The starting design was a 112-residue nanobody, modelled against helices and strands of a BLUF domain-containing protein from Gammaproteobacteria, with all three CDRs and part of the framework in contact.

Target sequence: MSVGNVRVIYCSTVTSSLKKDNFIELVRASVINNKNLNITGILLFNGRYFFQVLEGDNGVVNKLLDKINGDDRHAEIDILSRRAIDSRLFPKWSMELIDANNDFFKETYGGEFNPYLFTDQQSLECATNAKAWRMRRLQEAS

Starting nanobody, numbered sequentially along the chain: EVQLVESGGGLVQAGGSLRLSCVASGIDVELNFVAWYRQPPGNERDWVATIWSKRLYYADSVKGRFTVSRDNAKNTLYLQMNSLEPEDTATYYCWDAPEIIWGQGTLVTVSS

Folding the sequences together gives this model.
Amino acid sequence: MSVGNVRVIYCSTVTSSLKKDNFIELVRASVINNKNLNITGILLFNGRYFFQVLEGDNGVVNKLLDKINGDDRHAEIDILSRRAIDSRLFPKWSMELIDANNDFFKETYGGEFNPYLFTDQQSLECATNAKAWRMRRLQEAS
Amino acid sequence: EVQLVESGGGLVQAGGSLRLSCVASGIDVELNFVAWYRQPPGNERDWVATIWSKRLYYADSVKGRFTVSRDNAKNTLYLQMNSLEPEDTATYYCWDAPEIIWGQGTLVTVSS
Repeated sequence: MSVGNVRVIYCSTVTSSLKKDNFIELVRASVINNKNLNITGILLFNGRYFFQVLEGDNGVVNKLLDKINGDDRHAEIDILSRRAIDSRLFPKWSMELIDANNDFFKETYGGEFNPYLFTDQQSLECATNAKAWRMRRLQEAS
Repeated sequence: EVQLVESGGGLVQAGGSLRLSCVASGIDVELNFVAWYRQPPGNERDWVATIWSKRLYYADSVKGRFTVSRDNAKNTLYLQMNSLEPEDTATYYCWDAPEIIWGQGTLVTVSS
């Protein structure tokens, strides 16, 4: 009995290896690769910290995490949550990039967004809150 | 559902200026990672500029000459191109990261 889909949430800290040019390519490559691998989720970034949700086949997500662990543009990777899932939180988003410096995150988390402080449950709440906020903004753009 | 429509291209003499527009629907240019790319004749698409959140990003080849901006009320991304050179000749596209959607592009031709 193999594990089906999983949701992994991790955070990490940007390093000096992240430059403006390679950040743009990181985003482009990640979106295309995640779509091709049927991985869904979001990426929150505030200029210092990454918070990423990855949903997909357990084996595929594990291989992606190995590549993510090897990327020197971030460090201090901390797995905040790992759960088997029956349904996806982000079924239509290969990787939704969200700036965590917006007013919503400042008000919700008080000052600087720092995902290293999250428990498993708090990381799931953050992912859920980010989805709800993003959906409201998309409705306004339509 | 998601659409990106580029406009503002044309023929211009070297040293001239153009402003390109990318009108978006189905996404939010204020919040989304939306970028300008260009494809010179016979070449691959190259990244040009991005505005994401309040941060501005430029390829080295266009720094100081191009300015990216947006009008959130019109859900539109702009690329102001100054001091154009023949090497800037390309079809210019906007691209939305979450949907992996390209527009049809707008051709910029810079004559010497």

In CDR1, D28 and E30 formed salt bridges with target R137, while F33 lay against target I24, V27 and L97. In CDR2, W52 and Y57 met at target F23, and S53 hydrogen-bonded to target D99. In CDR3, W95, P98 and I100 touched target R28, E96 and V31, respectively. Every structure described here, and every gain or loss, was estimated by computation rather than measured.

The mutant Y57H scored below the starting design. The tyrosine had rested on target K20, F23 and I24, whereas the mutant could not be placed reliably. A smaller, more polar ring may cover this largely nonpolar patch less well.

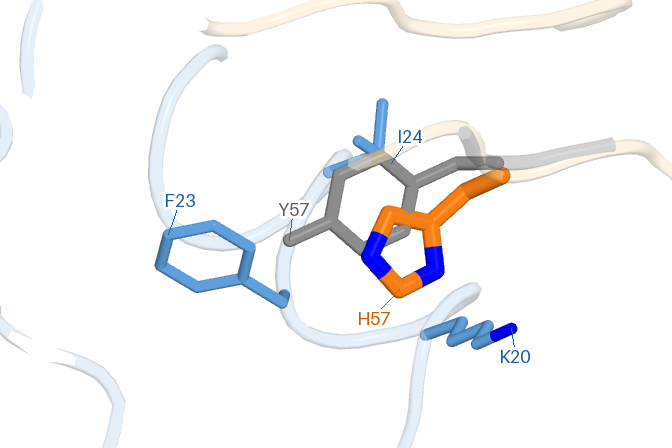
Y57H overlaid on the earlier pose beside target K20, F23 and I24, with the old side chain gray, the new one orange and target residues blue. These views use one predicted model apiece and draw its polar contacts as dashes; the discussion ignores those that don't recur across predictions.

S53N with Y58K was predicted to diminish binding. Binder S53 had hydrogen-bonded to target D99, while binder Y58 had no persistent contact. Asparagine may fit the serine's site poorly, but no dependable pose emerged to show this.

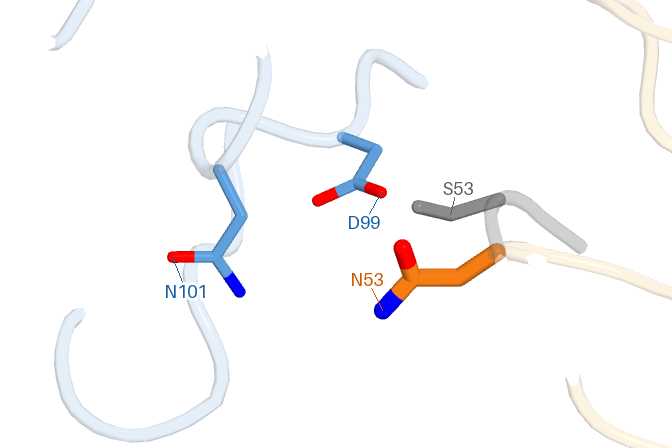
S53N beside target D99 and N101.

The mutant combining S53G and Y57R was inferior by the score. Its placement was uncertain, but it lacked both the hydroxyl suited to target D99 and the aromatic ring next to target F23. Arginine might also be repelled by target K20.

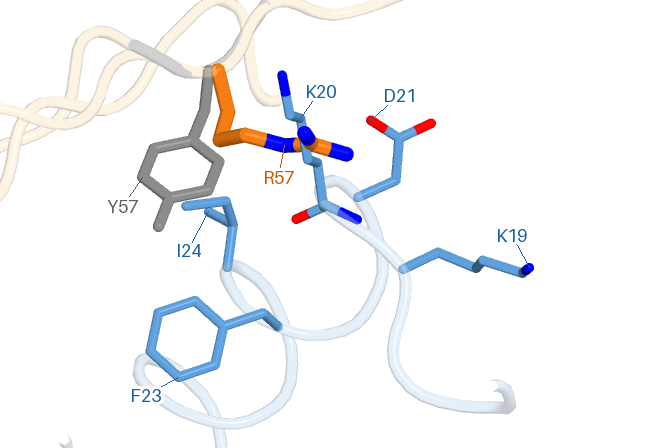
Y57R overlaid on the earlier pose, near target K20, D21, F23 and I24.

S53L with Y57N was expected to be a weaker binder. Leucine's side chain cannot hydrogen-bond to target D99, and asparagine offers target F23 and I24 little nonpolar surface. Without a credible pose, either explanation remained tentative.

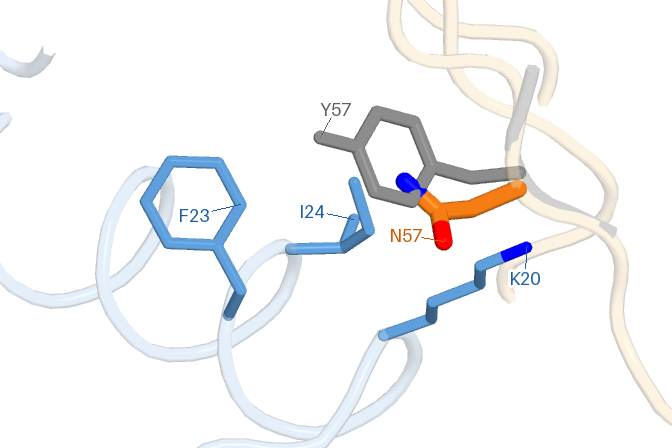
Y57N overlaid on the earlier pose, with target K20, F23 and I24.

E30F with R55Q scored below the starting design, which stayed the current lead. Binder E30 had paired with target R137, while binder R55 had only grazed target F45, N46, G47 and N101. Loss of the charge pair was a plausible cause, although the mutant's position was unresolved.

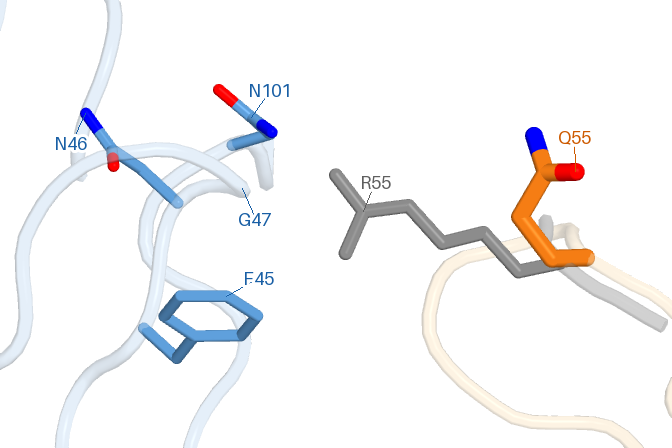
R55Q near target F45, N46, G47 and N101.

P98Q was predicted to boost binding greatly and became the current lead. The CDR3 glutamine kept proline's contact with target E96 and added a hydrogen bond to target R134. Elsewhere, binder R55 gained a salt bridge with target D99. A longer, polar side chain apparently suited these charged surroundings, though part of the benefit may have been indirect.

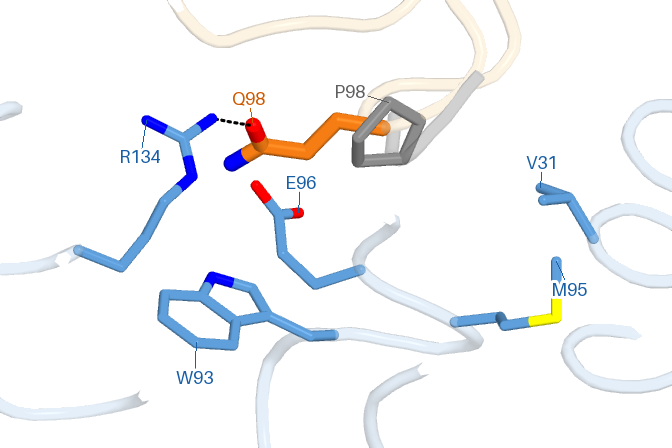
P98Q among target V31, W93, M95, E96 and R134.

Added to this lead, W52M and Y57L scored far below it. Binder W52 had spanned target F23, F45, L97, I98 and D99, and binder Y57 had covered the adjoining helix. The mutant had no reliable pose, suggesting that smaller aliphatic side chains could not replace both broad rings.

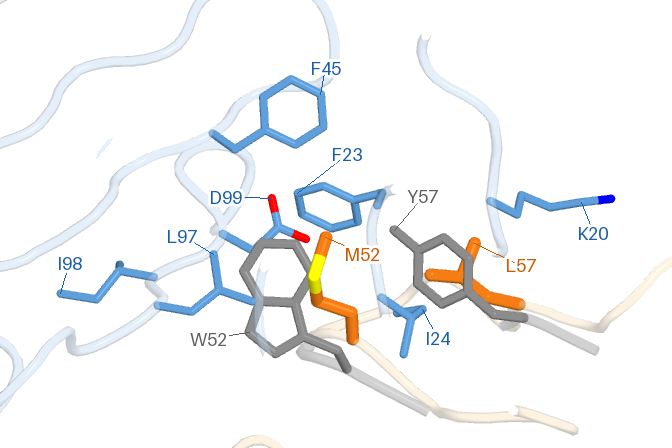
W52M and Y57L with target K20, F23, I24, F45 and L97 to D99.

E30Q with A97G was expected to be a much weaker binder. The first mutation removed the charge that paired with target R137; the second removed a methyl group that brushed target V27 and V31, and may have loosened CDR3. The resulting contacts could not be established.

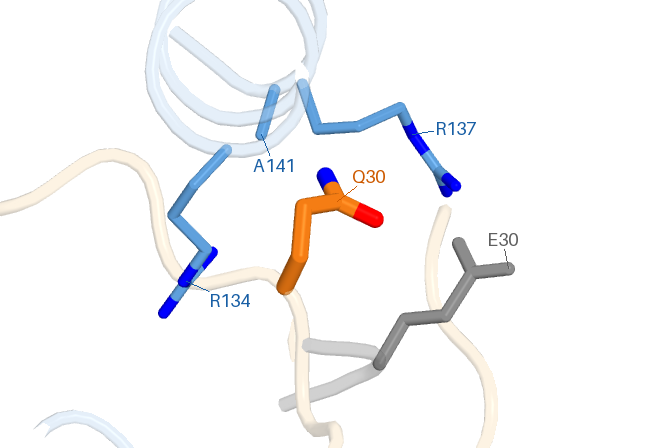
E30Q overlaid on the earlier pose, near target R134, R137 and A141.

The mutant carrying E30D and I100L was inferior to the current lead by the score. Aspartate retained the salt bridge to target R137, and leucine, like isoleucine, touched target V31, I32 and K35. The contacts therefore did not explain the decline.

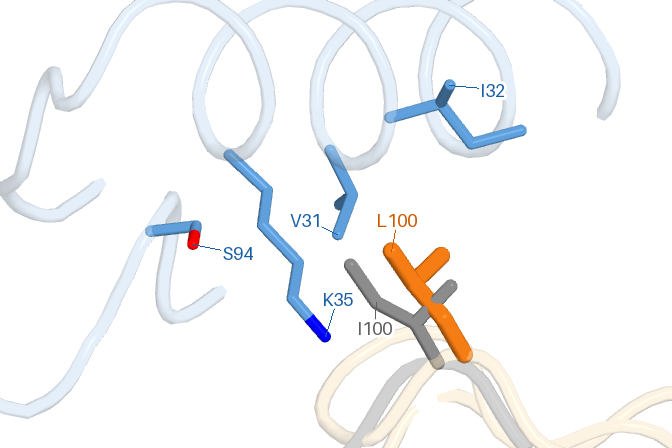
I100L beside target V31, I32, K35 and S94.

E30W alone was predicted to diminish binding sharply. Tryptophan lay against target R137 but could not keep the salt bridge, and neighbouring binder L31 lost contact with target W133. This single mutation suggested that an acidic partner suits that arginine better than a bulky ring.

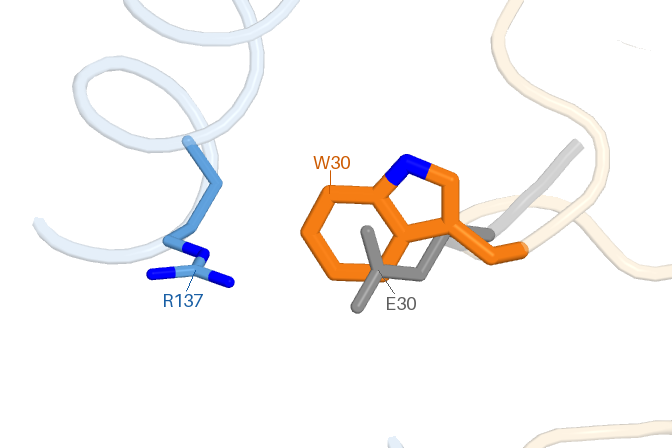
E30W beside target R137.

D28V with Y57F scored above the current lead, and both mutations were carried forward. Binder D28 by then touched only target A141, and valine had no steady partner. Phenylalanine kept only target I24 from the tyrosine's patch. Meanwhile, binder N32 and W52 gained hydrogen bonds to the backbone of target L97, and N32 settled against target R134, as binder L31 lost its packing with target W133, R134 and R137. The gain may have reflected this rearrangement, but could not be assigned to either mutation.

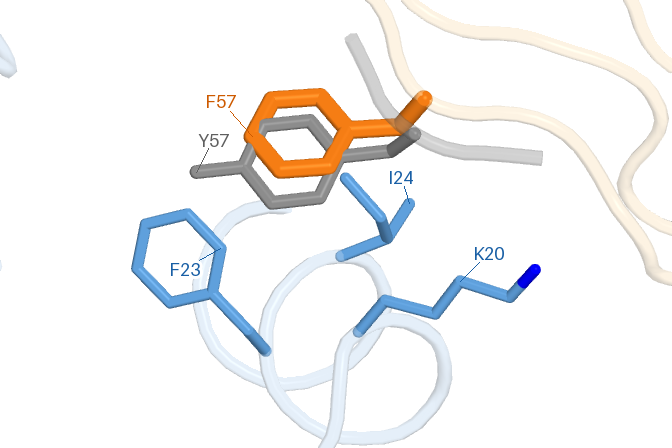
Y57F with target K20, F23 and I24.

V34M with Y58H was superior by the score and became the current lead. Binder position 34 had no steady contact before or after, and position 58 kept a backbone hydrogen bond to target K20. In CDR1, V28 now reached target L138 and A141, and the L31 backbone hydrogen-bonded to target R134, while N32 lost its recently gained contacts. An indirect effect on the loop's seating seemed likely.

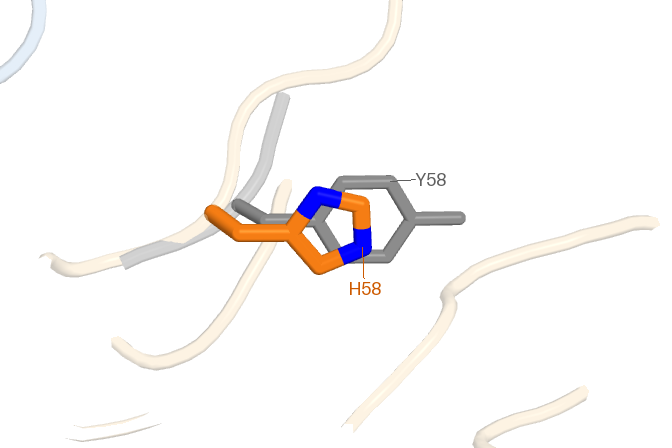
Y58H, with no target residue near enough to be drawn.

T50N was predicted to diminish binding. The CDR2 threonine had sat against target I24, which asparagine scarcely reached. Binder F57 also lost target F23 and I24, although binder F33 gained target F23. The more polar amide probably disturbed this hydrophobic cluster.

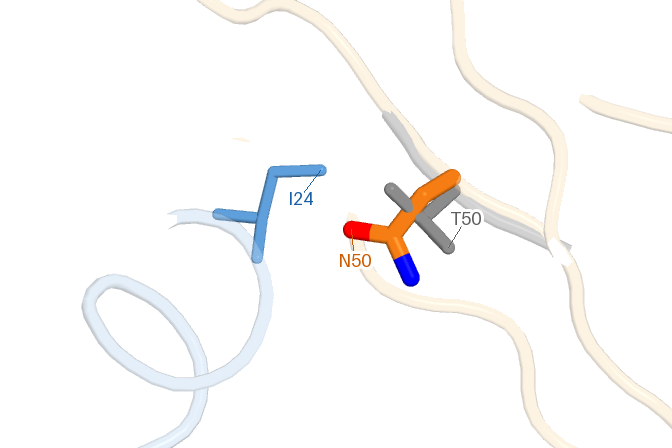
T50N beside target I24.

L31I with I100T scored far below the current lead. Binder position 31 lost its backbone hydrogen bond to target R134 and its contact with target L138, lying instead against target R134 and R137. Threonine hydrogen-bonded to target K35 but gave up target I32, and binder W95 lost target V31. The new polar contact apparently could not offset these losses.

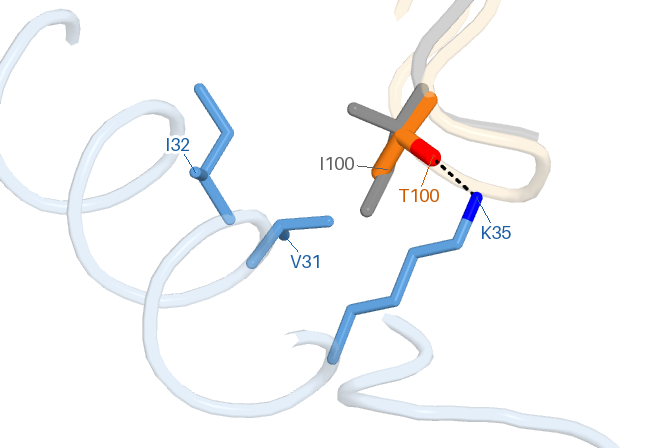
I100T with target V31, I32 and K35.

V28I with A97V was expected to be a far weaker binder. Isoleucine retained target L138 and A141. Where alanine had merely skimmed target V31, valine pressed against target V27, R28 and V31, while binder Y37 lost target R28 and binder W95 lost target V31. The added bulk at position 97 may have displaced these aromatic contacts.

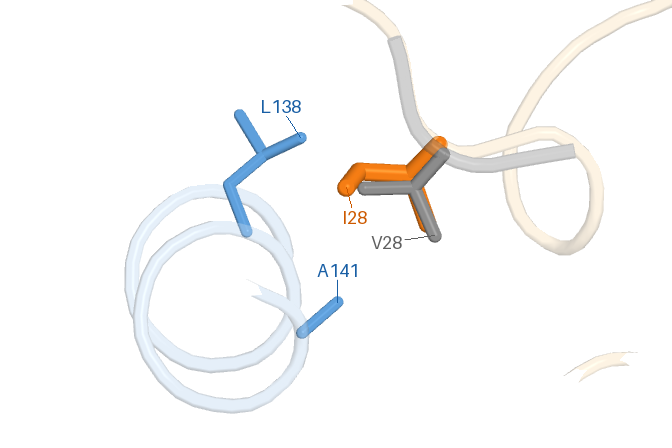
V28I beside target L138 and A141.

The best design overall carried D28V, V34M, Y57F, Y58H and P98Q. It scored far above the starting design, and its interface was predicted with confidence.

Final sequence: EVQLVESGGGLVQAGGSLRLSCVASGIVVELNFMAWYRQPPGNERDWVATIWSKRLFHADSVKGRFTVSRDNAKNTLYLQMNSLEPEDTATYYCWDAQEIIWGQGTLVTVSS

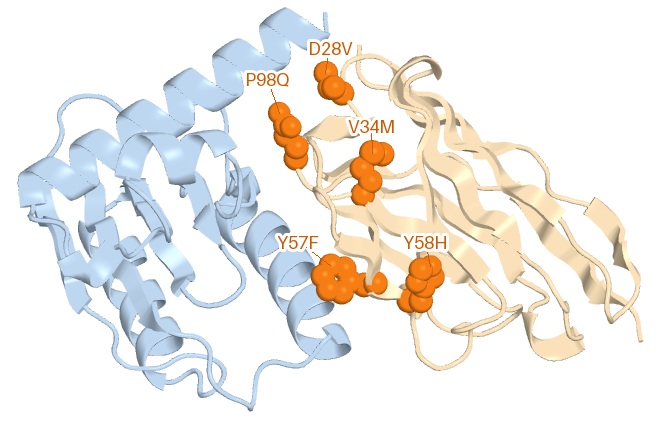
The final complex, with the target pale blue, the binder pale orange and the side chains that differ from the start as orange spheres.

The predictions favored a binder with an aromatic core: F33, W52 and F57, supported by T50, over target F23, I24, F45 and L97, with Y37, W95 and I100 along the target helix from R28 to K35. Around this core, they favored complementary polar groups, namely binder E30 opposite target R137, and binder S53 and R55 at target D99. Glutamine at binder position 98, beside target E96, gave the only gain traceable to one mutation, although its hydrogen bond to target R134 was absent from the final model. Binder V28 and F57 were supported only as a pair, as were M34 and H58. The predictions argued against replacing the glutamate at binder position 30 or making positions 50 and 57 more polar. With less certainty, because the mutations came in pairs, they also favored leaving binder L31, W52, S53, A97 and I100 unchanged.